# Fitting a minibinder to a helical face of an ABM domain

This site on an ABM domain-containing protein from Alphaproteobacteria posed a problem of mixed chemistry. Its helices presented alanines and leucines alongside lysine, arginine, glutamate and threonine, so a binder had to cover a nonpolar patch while leaving the polar groups with either water or a partner.

Target sequence: MITEIAQIEVKPGSEKDFEAAVAKARPLFLRAKGAKGVELHKSIEKPQRYRLMVKWETLENHTVDFRGSEDFTAWRALVGPYFASPPEVEHTETVVTSAE

Starting minibinder, 73 residues: GLSREEKRRILVENFESYEAMMDFLRESIVKRLEGRDGEMSERDEALYRIAMELHQEAGDSYWDEMEEAFRNQ

Modelled complex:
């Protein structure tokens, strides 16, 4: 299981509209092959900066399956207009955890 | 099928502005996610499909390409 972290800067004043758009887009992730959860985190220090956090069973579930789907096109159509700049995306794995 | 340029032209001809086209696209996606796509006319369904196909073909450049196409009207 891996975590996609998409850092998104939004246009000034679009914060609430962006958040609402992500809320409406939740089904696109919840029905995606291998997706195990989605959260949107808003930076406290930089209110226009967000991190979309998506858990995937495999890297390819995101980079091949989701990115090649019509649902990815729908996702970008819903949220893309709010981007001030291209999102910065990386994939991480948990290497230290407090969980038992 | 239609070329990328023909798709862009059709969208520019059927919407008053880039913003109007984007509002239509977002609303159409939400309708489909909510199971209300039966509210779309045949014309709206065709425009939706053209916009989605062009978006998939253009990838990340779609936004800039369409904004420029409307600006050059």
């Amino acid at each position: 299981m891996i975590t996609e972290i998409a850092q998104i800067e939004v246009k000034p004043g679009s914060e609430k509209d962006f958040e609402a758009a992500v809320a409406k887009a939740r089904p696109l992730f919840l029905r995606a092959k291998g997706a195990k959860g989605v959260e949107l985190h808003k930076s406290i220090e930089k209110p226009q900066r967000y991190r979309l956090m998506v858990k995937w069973e495999t890297l390819e579930n995101h980079t091949v399956d989701f990115r090649g789907s019509e649902d990815f096109t729908a996702w970008r159509a819903l949220v893309g207009p709010y981007f001030a700049s291209p999102p910065e995306v990386e994939h991480t794995e948990t290497v230290v955890t407090s969980a038992e | 099928g239609l070329s990328r340029e023909e798709k862009r032209r059709i969208l520019v001809e059927n919407f008053e502005s880039y913003e109007a086209m984007m509002d239509f696209l977002r609303e159409s996606i939400v309708k489909r996610l909510e199971g209300r796509d039966g509210e779309m006319s045949e014309r709206d369904e065709a425009l939706y499909r053209i916009a989605m196909e062009l978006h998939q073909e253009a990838g990340d450049s779609y936004w800039d390409e369409m904004e420029e196409a409307f600006r050059n009207q």

All structures and binding outcomes here were predicted by a computer model, and none was measured.

At the start, binder helix 2 laid L25, R26, I29, V30 and L33 across target K24, L28, A74, A77 and L78. Helix 3 brought M52, H55 and Q56 around target T73 and paired R49 with target E70. On helix 4, D60 formed a salt bridge with target R76, and W63 rested against target R76 and A77. Each round edited the running best, beginning with this design.

## Round 1: V30E/Q56R

V30E/Q56R left computed binding about where it was, and the starting design stayed. Binder V30 had rested on target K24, and Q56 on target T73, whereas their replacements only grazed those partners. The glutamate gained no salt bridge with the lysine.

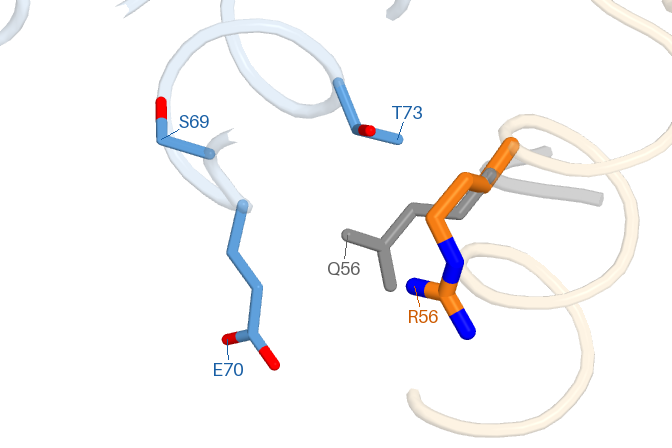
Q56R near target S69, E70 and T73, with the old side chain gray, the new one orange and target residues blue. The close-ups each come from a single predicted structure, whose polar contacts are dashed; a bond that most other predictions lack is treated as absent in the text.

## Round 2: L33R/H55Q/G59N

With L33R/H55Q/G59N, computed binding went down sharply, and the edits were dropped. Binder L33 had covered target L28, H55 had lain against target T73, R76 and A77, and loop residue G59 had no regular partner. The variant could not be placed reliably, leaving the responsible edit unknown.

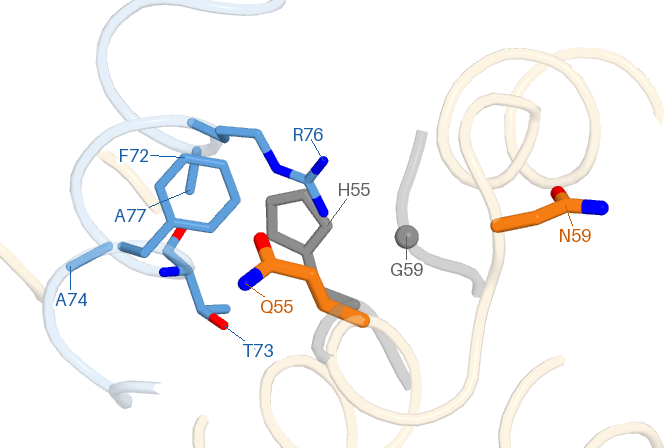
H55Q and G59N, overlaid on the earlier design's pose, with target F72, T73, A74, R76 and A77.

## Round 3: W63Y

W63Y was computed to be favorable and became the running best. Where the tryptophan had simply leaned on target R76 and A77, the tyrosine hydrogen-bonded to their backbone and touched target P81. The gain plausibly came from keeping an aromatic ring while adding a hydroxyl within reach of the main chain.

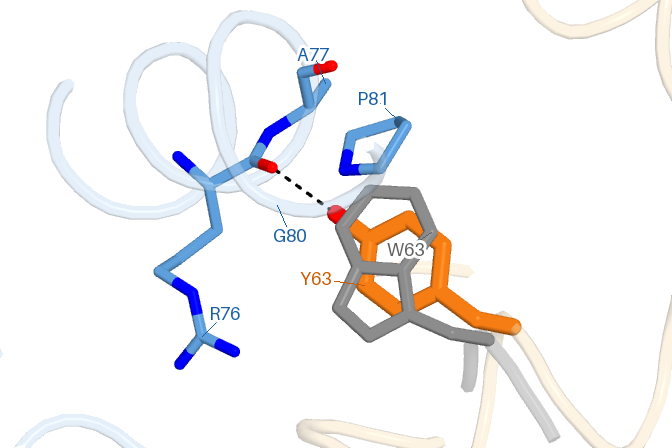
W63Y beside target R76, A77, G80 and P81.

## Round 4: I29E/V30Y/M52V

Computed binding fell steeply with I29E/V30Y/M52V, which was discarded. Binder I29 had covered target A74 and L78, V30 had met target K24, and M52 had lain on target T73 and A74. No dependable arrangement emerged for the variant. A carboxylate facing alanine and leucine would be costly to bury, although the other edits may have contributed.

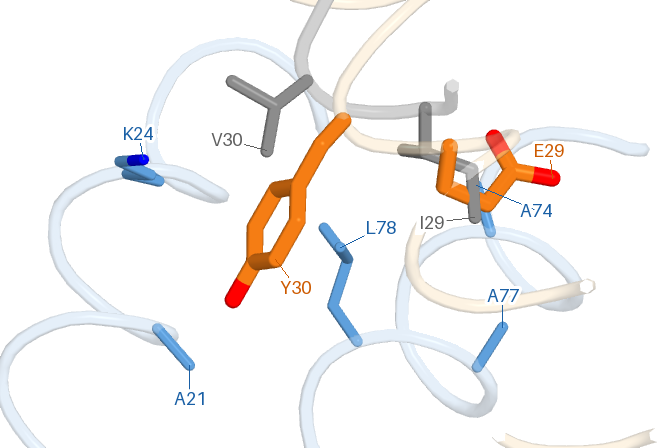
I29E and V30Y with target A21, K24, A74, A77 and L78.

## Round 5: H55Y

H55Y alone was computed to be strongly unfavorable and was not kept. The tyrosine retained the histidine's contacts with target T73, R76 and A77 and added a hydrogen bond to the R76 backbone, but binder Y63 lost its bond to the A77 backbone. The larger ring may have fitted poorly here, though this exchange hardly explained so large a loss.

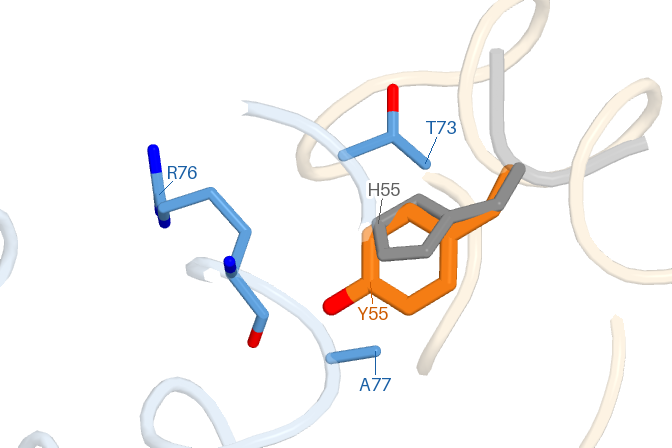
H55Y against target T73, R76 and A77.

## Round 6: L25F/E53D/Y62F

Computed binding went up with L25F/E53D/Y62F, and all three edits were carried forward. Binder F25 covered target A77 as the leucine had, position 62 stayed off the target, and D53 now sat near the like charge of target E70.

Elsewhere, binder R49 regained its salt bridge with E70, M52 returned to E70, and Q56 hydrogen-bonded to target T73. M52 also left target A74, and H55 left target R76 and A77. The polar gains may have outweighed these losses and the repulsion, but no single edit could be credited.

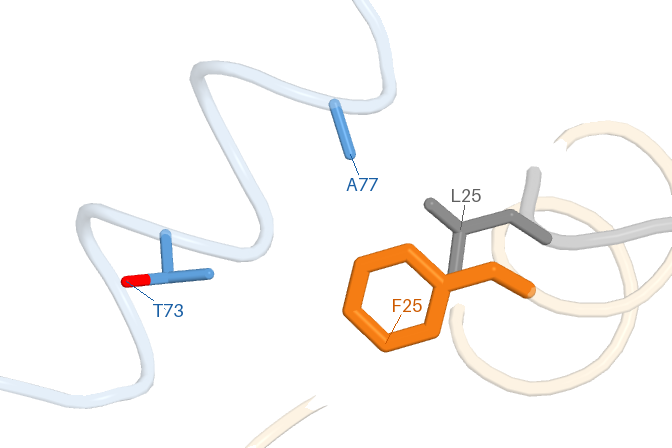
L25F beside target T73 and A77.

## Round 7: L33F/E34D/H55M

L33F/E34D/H55M drove computed binding far down and was set aside. Binder F33 reached beyond target L28 to P27, R31 and L78, and M55 beyond target T73 to R76 and A77. However, the shorter D34 lost the salt bridge E34 had made with target K24, binder V30 left that lysine, and Q56 lost its hydrogen bond to T73. Broader packing apparently could not compensate.

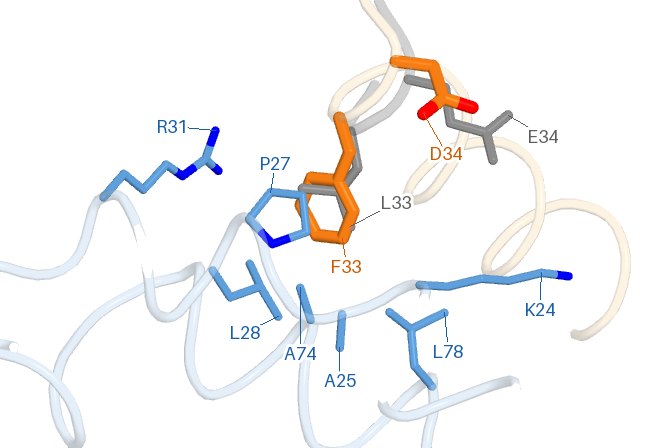
L33F and E34D with target residues including K24, P27, L28, R31 and L78.

## Round 8: F25Y/R49P/H55Y

F25Y/R49P/H55Y was computed to be highly unfavorable, so the running best stood. Binder Y25 still met target A77 and Y55 spread onto target R76 and A77, but P49 gave up the salt bridge to target E70, and Q56 its hydrogen bond to target T73. Proline could also have strained helix 3, and H55Y had already been costly alone.

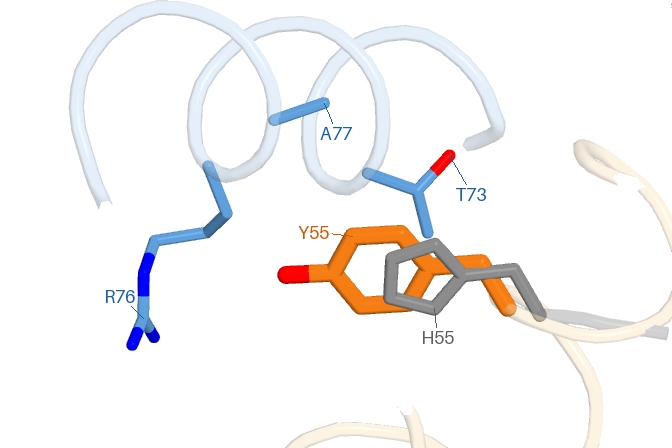
H55Y alongside target T73, R76 and A77.

## Round 9: A46R

A46R made essentially no difference to computed binding and was not retained. Neither side chain at this helix 3 position engaged the target steadily, so the added charge presumably faced solvent.

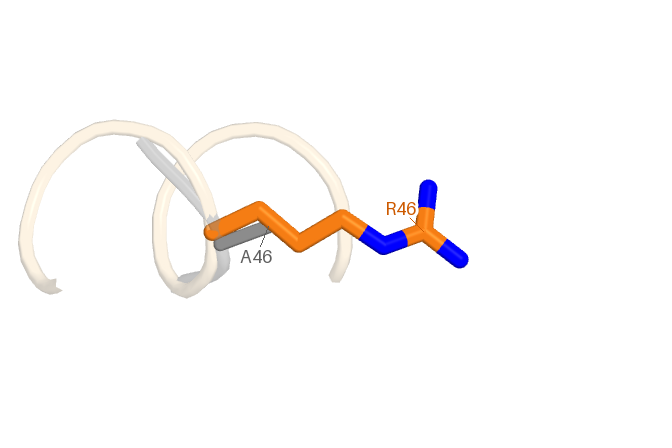
A46R, with no target residue near enough to draw.

## Round 10: F25T/V30F/M52R

A large drop in computed binding followed F25T/V30F/M52R, and the edits went no further. Binder T25 only brushed target A77, while F30 added target L78 to its K24 contact. R52 left target T73 and formed a salt bridge with target E70 as binder R49 lost its own. The design seemed merely to have swapped ion pairs while thinning its nonpolar cover.

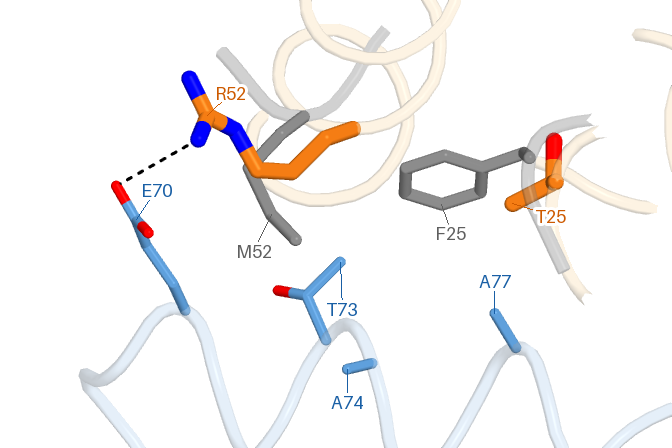
M52R and F25T with target E70, T73, A74 and A77.

## Round 11: R26E/R49E/D60N

R26E/R49E/D60N lowered computed binding greatly and was rejected. Binder R26 had lain along target A77 and L78, while R49 and D60 had paired with target E70 and R76. The variant's placement was uncertain, but reversing one bridging charge and neutralizing the other would be expected to spoil the electrostatic match.

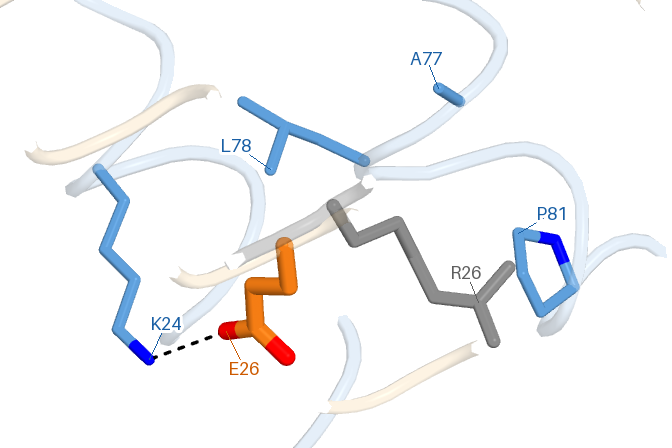
R26E with target K24, A77, L78 and P81.

## Round 12: R26M/R49Y/Y63D

Computed binding went down heavily with R26M/R49Y/Y63D, leaving the running best unchanged. Binder M26 kept target L78 but not A77, Y49 no longer engaged target E70, and D63 lost target R76 despite their opposite charges. Q56 also lost its hydrogen bond to target T73, so the damage was probably shared.

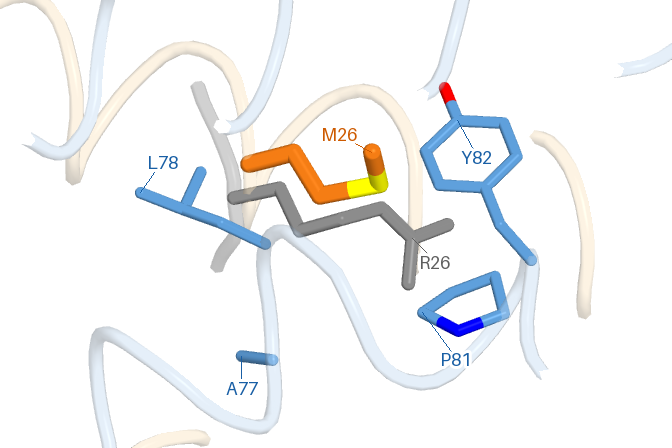
R26M near target A77, L78, P81 and Y82.

## Round 13: S61R

S61R was computed to be roughly neutral and was not adopted. Although next to binder D60 on helix 4, this position made no lasting target contact as either serine or arginine.

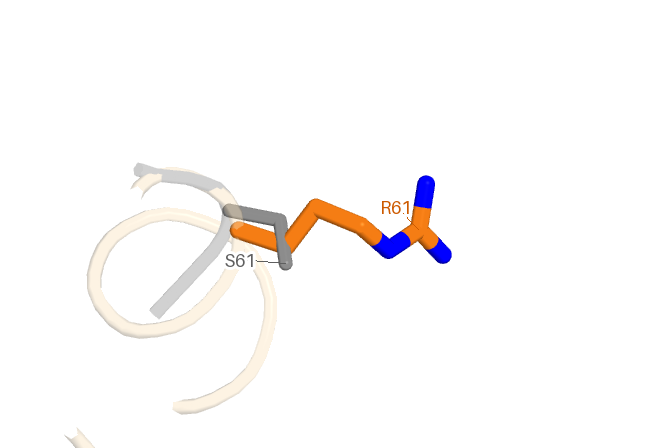
S61R, with no target residue within drawing distance.

## Round 14: L33K/D60S

With L33K/D60S, computed binding fell a long way, and neither edit was kept. No trustworthy complex was obtained. The edits put a charge where binder L33 had covered target L28 and removed the carboxylate that paired with target R76, and either could have accounted for the loss.

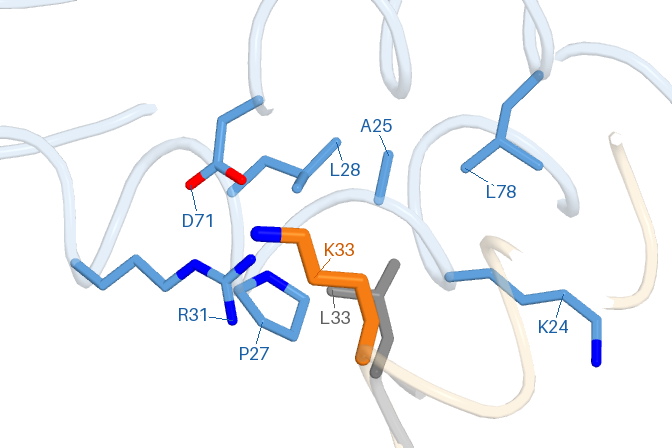
L33K, overlaid on the earlier design's pose, with target residues including K24, P27, L28 and R31.

## Round 15: I29M/Y63F

I29M/Y63F was computed to be very unfavorable and was dropped. Binder M29 kept target A74 and L78 and added A77. Y63, which by then simply rested on target R76, gave way to a phenylalanine on A77, and binder Q56 lost its hydrogen bond to target T73. Isoleucine's branched shape, tyrosine's hydroxyl or both may have helped seat the helices.

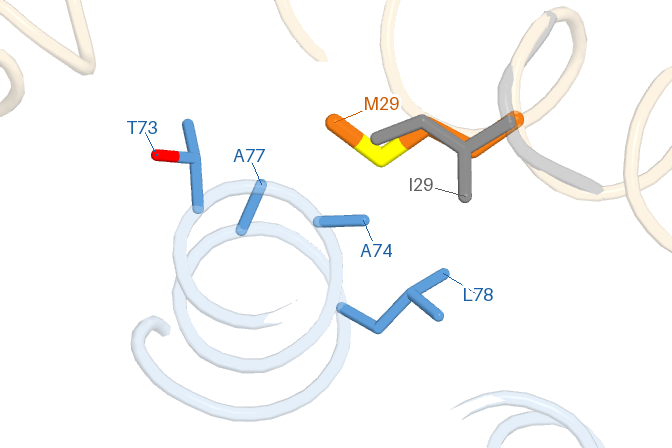
I29M against target T73, A74, A77 and L78.

## Round 16: D37E/A51P

D37E/A51P raised computed binding and became the running best. Neither position, 37 in a loop or 51 in helix 3, contacted the target steadily before or after. Yet binder F25 now reached target T73, and H55 hydrogen-bonded to T73 and touched target F72. Proline usually disturbs a helix and may have adjusted this one usefully, but its effect was not separated from that of D37E.

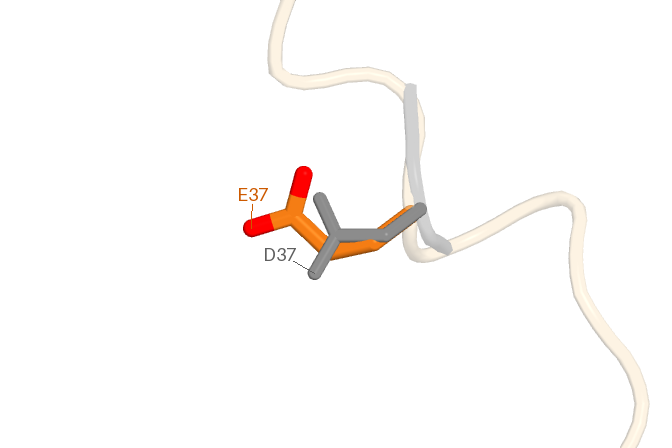
D37E, with no target residue close enough to appear.

## Round 17: R26F

R26F sent computed binding steeply down and was discarded. The arginine had stretched across target A77, L78 and P81, whereas phenylalanine met only L78. Binder F25 left target T73, H55 left target F72, and Q56 lost a hydrogen bond to the backbone of target S69, although binder E34 regained its bridge to target K24. Arginine's reach seemed to matter more than added hydrophobicity.

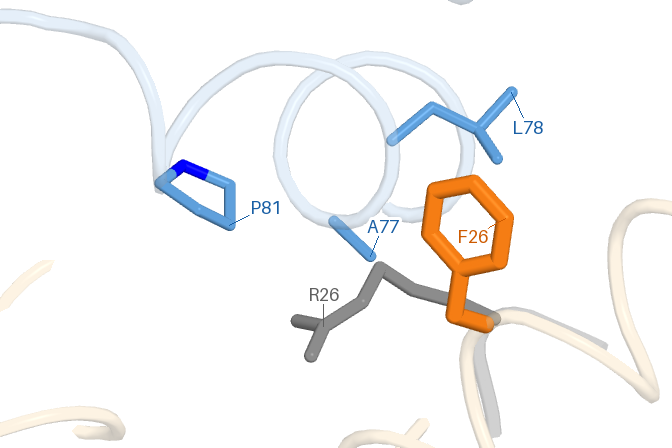
R26F beside target A77, L78 and P81.

## Round 18: M22Y/I29F/Q56T

Computed binding was far lower with M22Y/I29F/Q56T, and the running best held. Binder M22 had skimmed target A77, I29 had covered target A74 and L78, and Q56 had hydrogen-bonded to target S69 and T73. The variant found no well-defined position, so crowding by the rings and threonine's short reach remained conjectures.

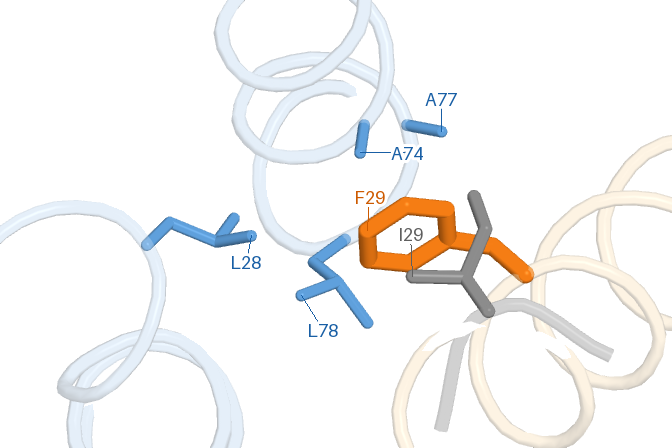
I29F with target L28, A74, A77 and L78.

## What the predictions favored

The overall best design carried L25F/D37E/A51P/E53D/Y62F/W63Y. Its computed binding was far above that of the start, and its interface was predicted with confidence.

Final sequence: GLSREEKRRILVENFESYEAMMDFFRESIVKRLEGREGEMSERDEALYRIPMDLHQEAGDSFYDEMEEAFRNQ

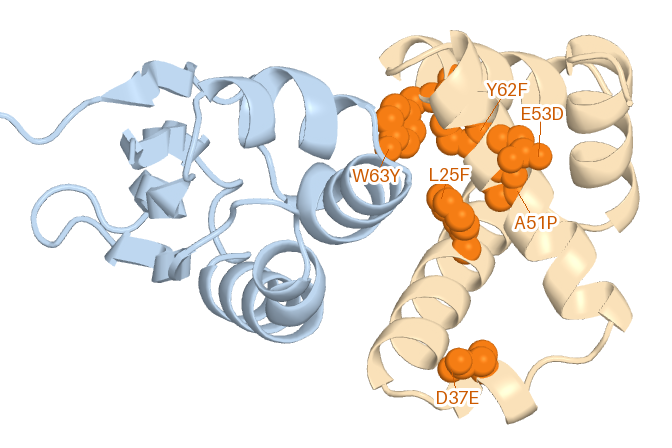
The whole final complex, target pale blue and binder pale orange, with side chains that differ from the start as orange spheres.

On binder helix 2, the predictions favored nonpolar cover: F25 on target T73 and A77, branched I29 on A74 and L78, and L33 on L28, with the long R26 spanning target A77, L78 and P81. V30, against target K24, appeared more tolerant, since a variant with glutamate there was about neutral.

Around that patch, they favored complementary charges, binder R49 for target E70 and binder D60 for target R76, with flexible M52 against target E70 and T73. Binder H55 and Q56 supplied hydrogen bonds to T73, and tyrosine was preferred to tryptophan at binder position 63, beside R76.

The clearest edits to avoid were H55Y and R26F, each computed to be very costly alone. Charges at binder positions 29 and 33 and removal of the bridging charges at 49 and 60 were also disfavored, though only tested alongside other edits. Arginines added away from the interface did little for predicted binding, and touching more of the target was no guarantee of improving it.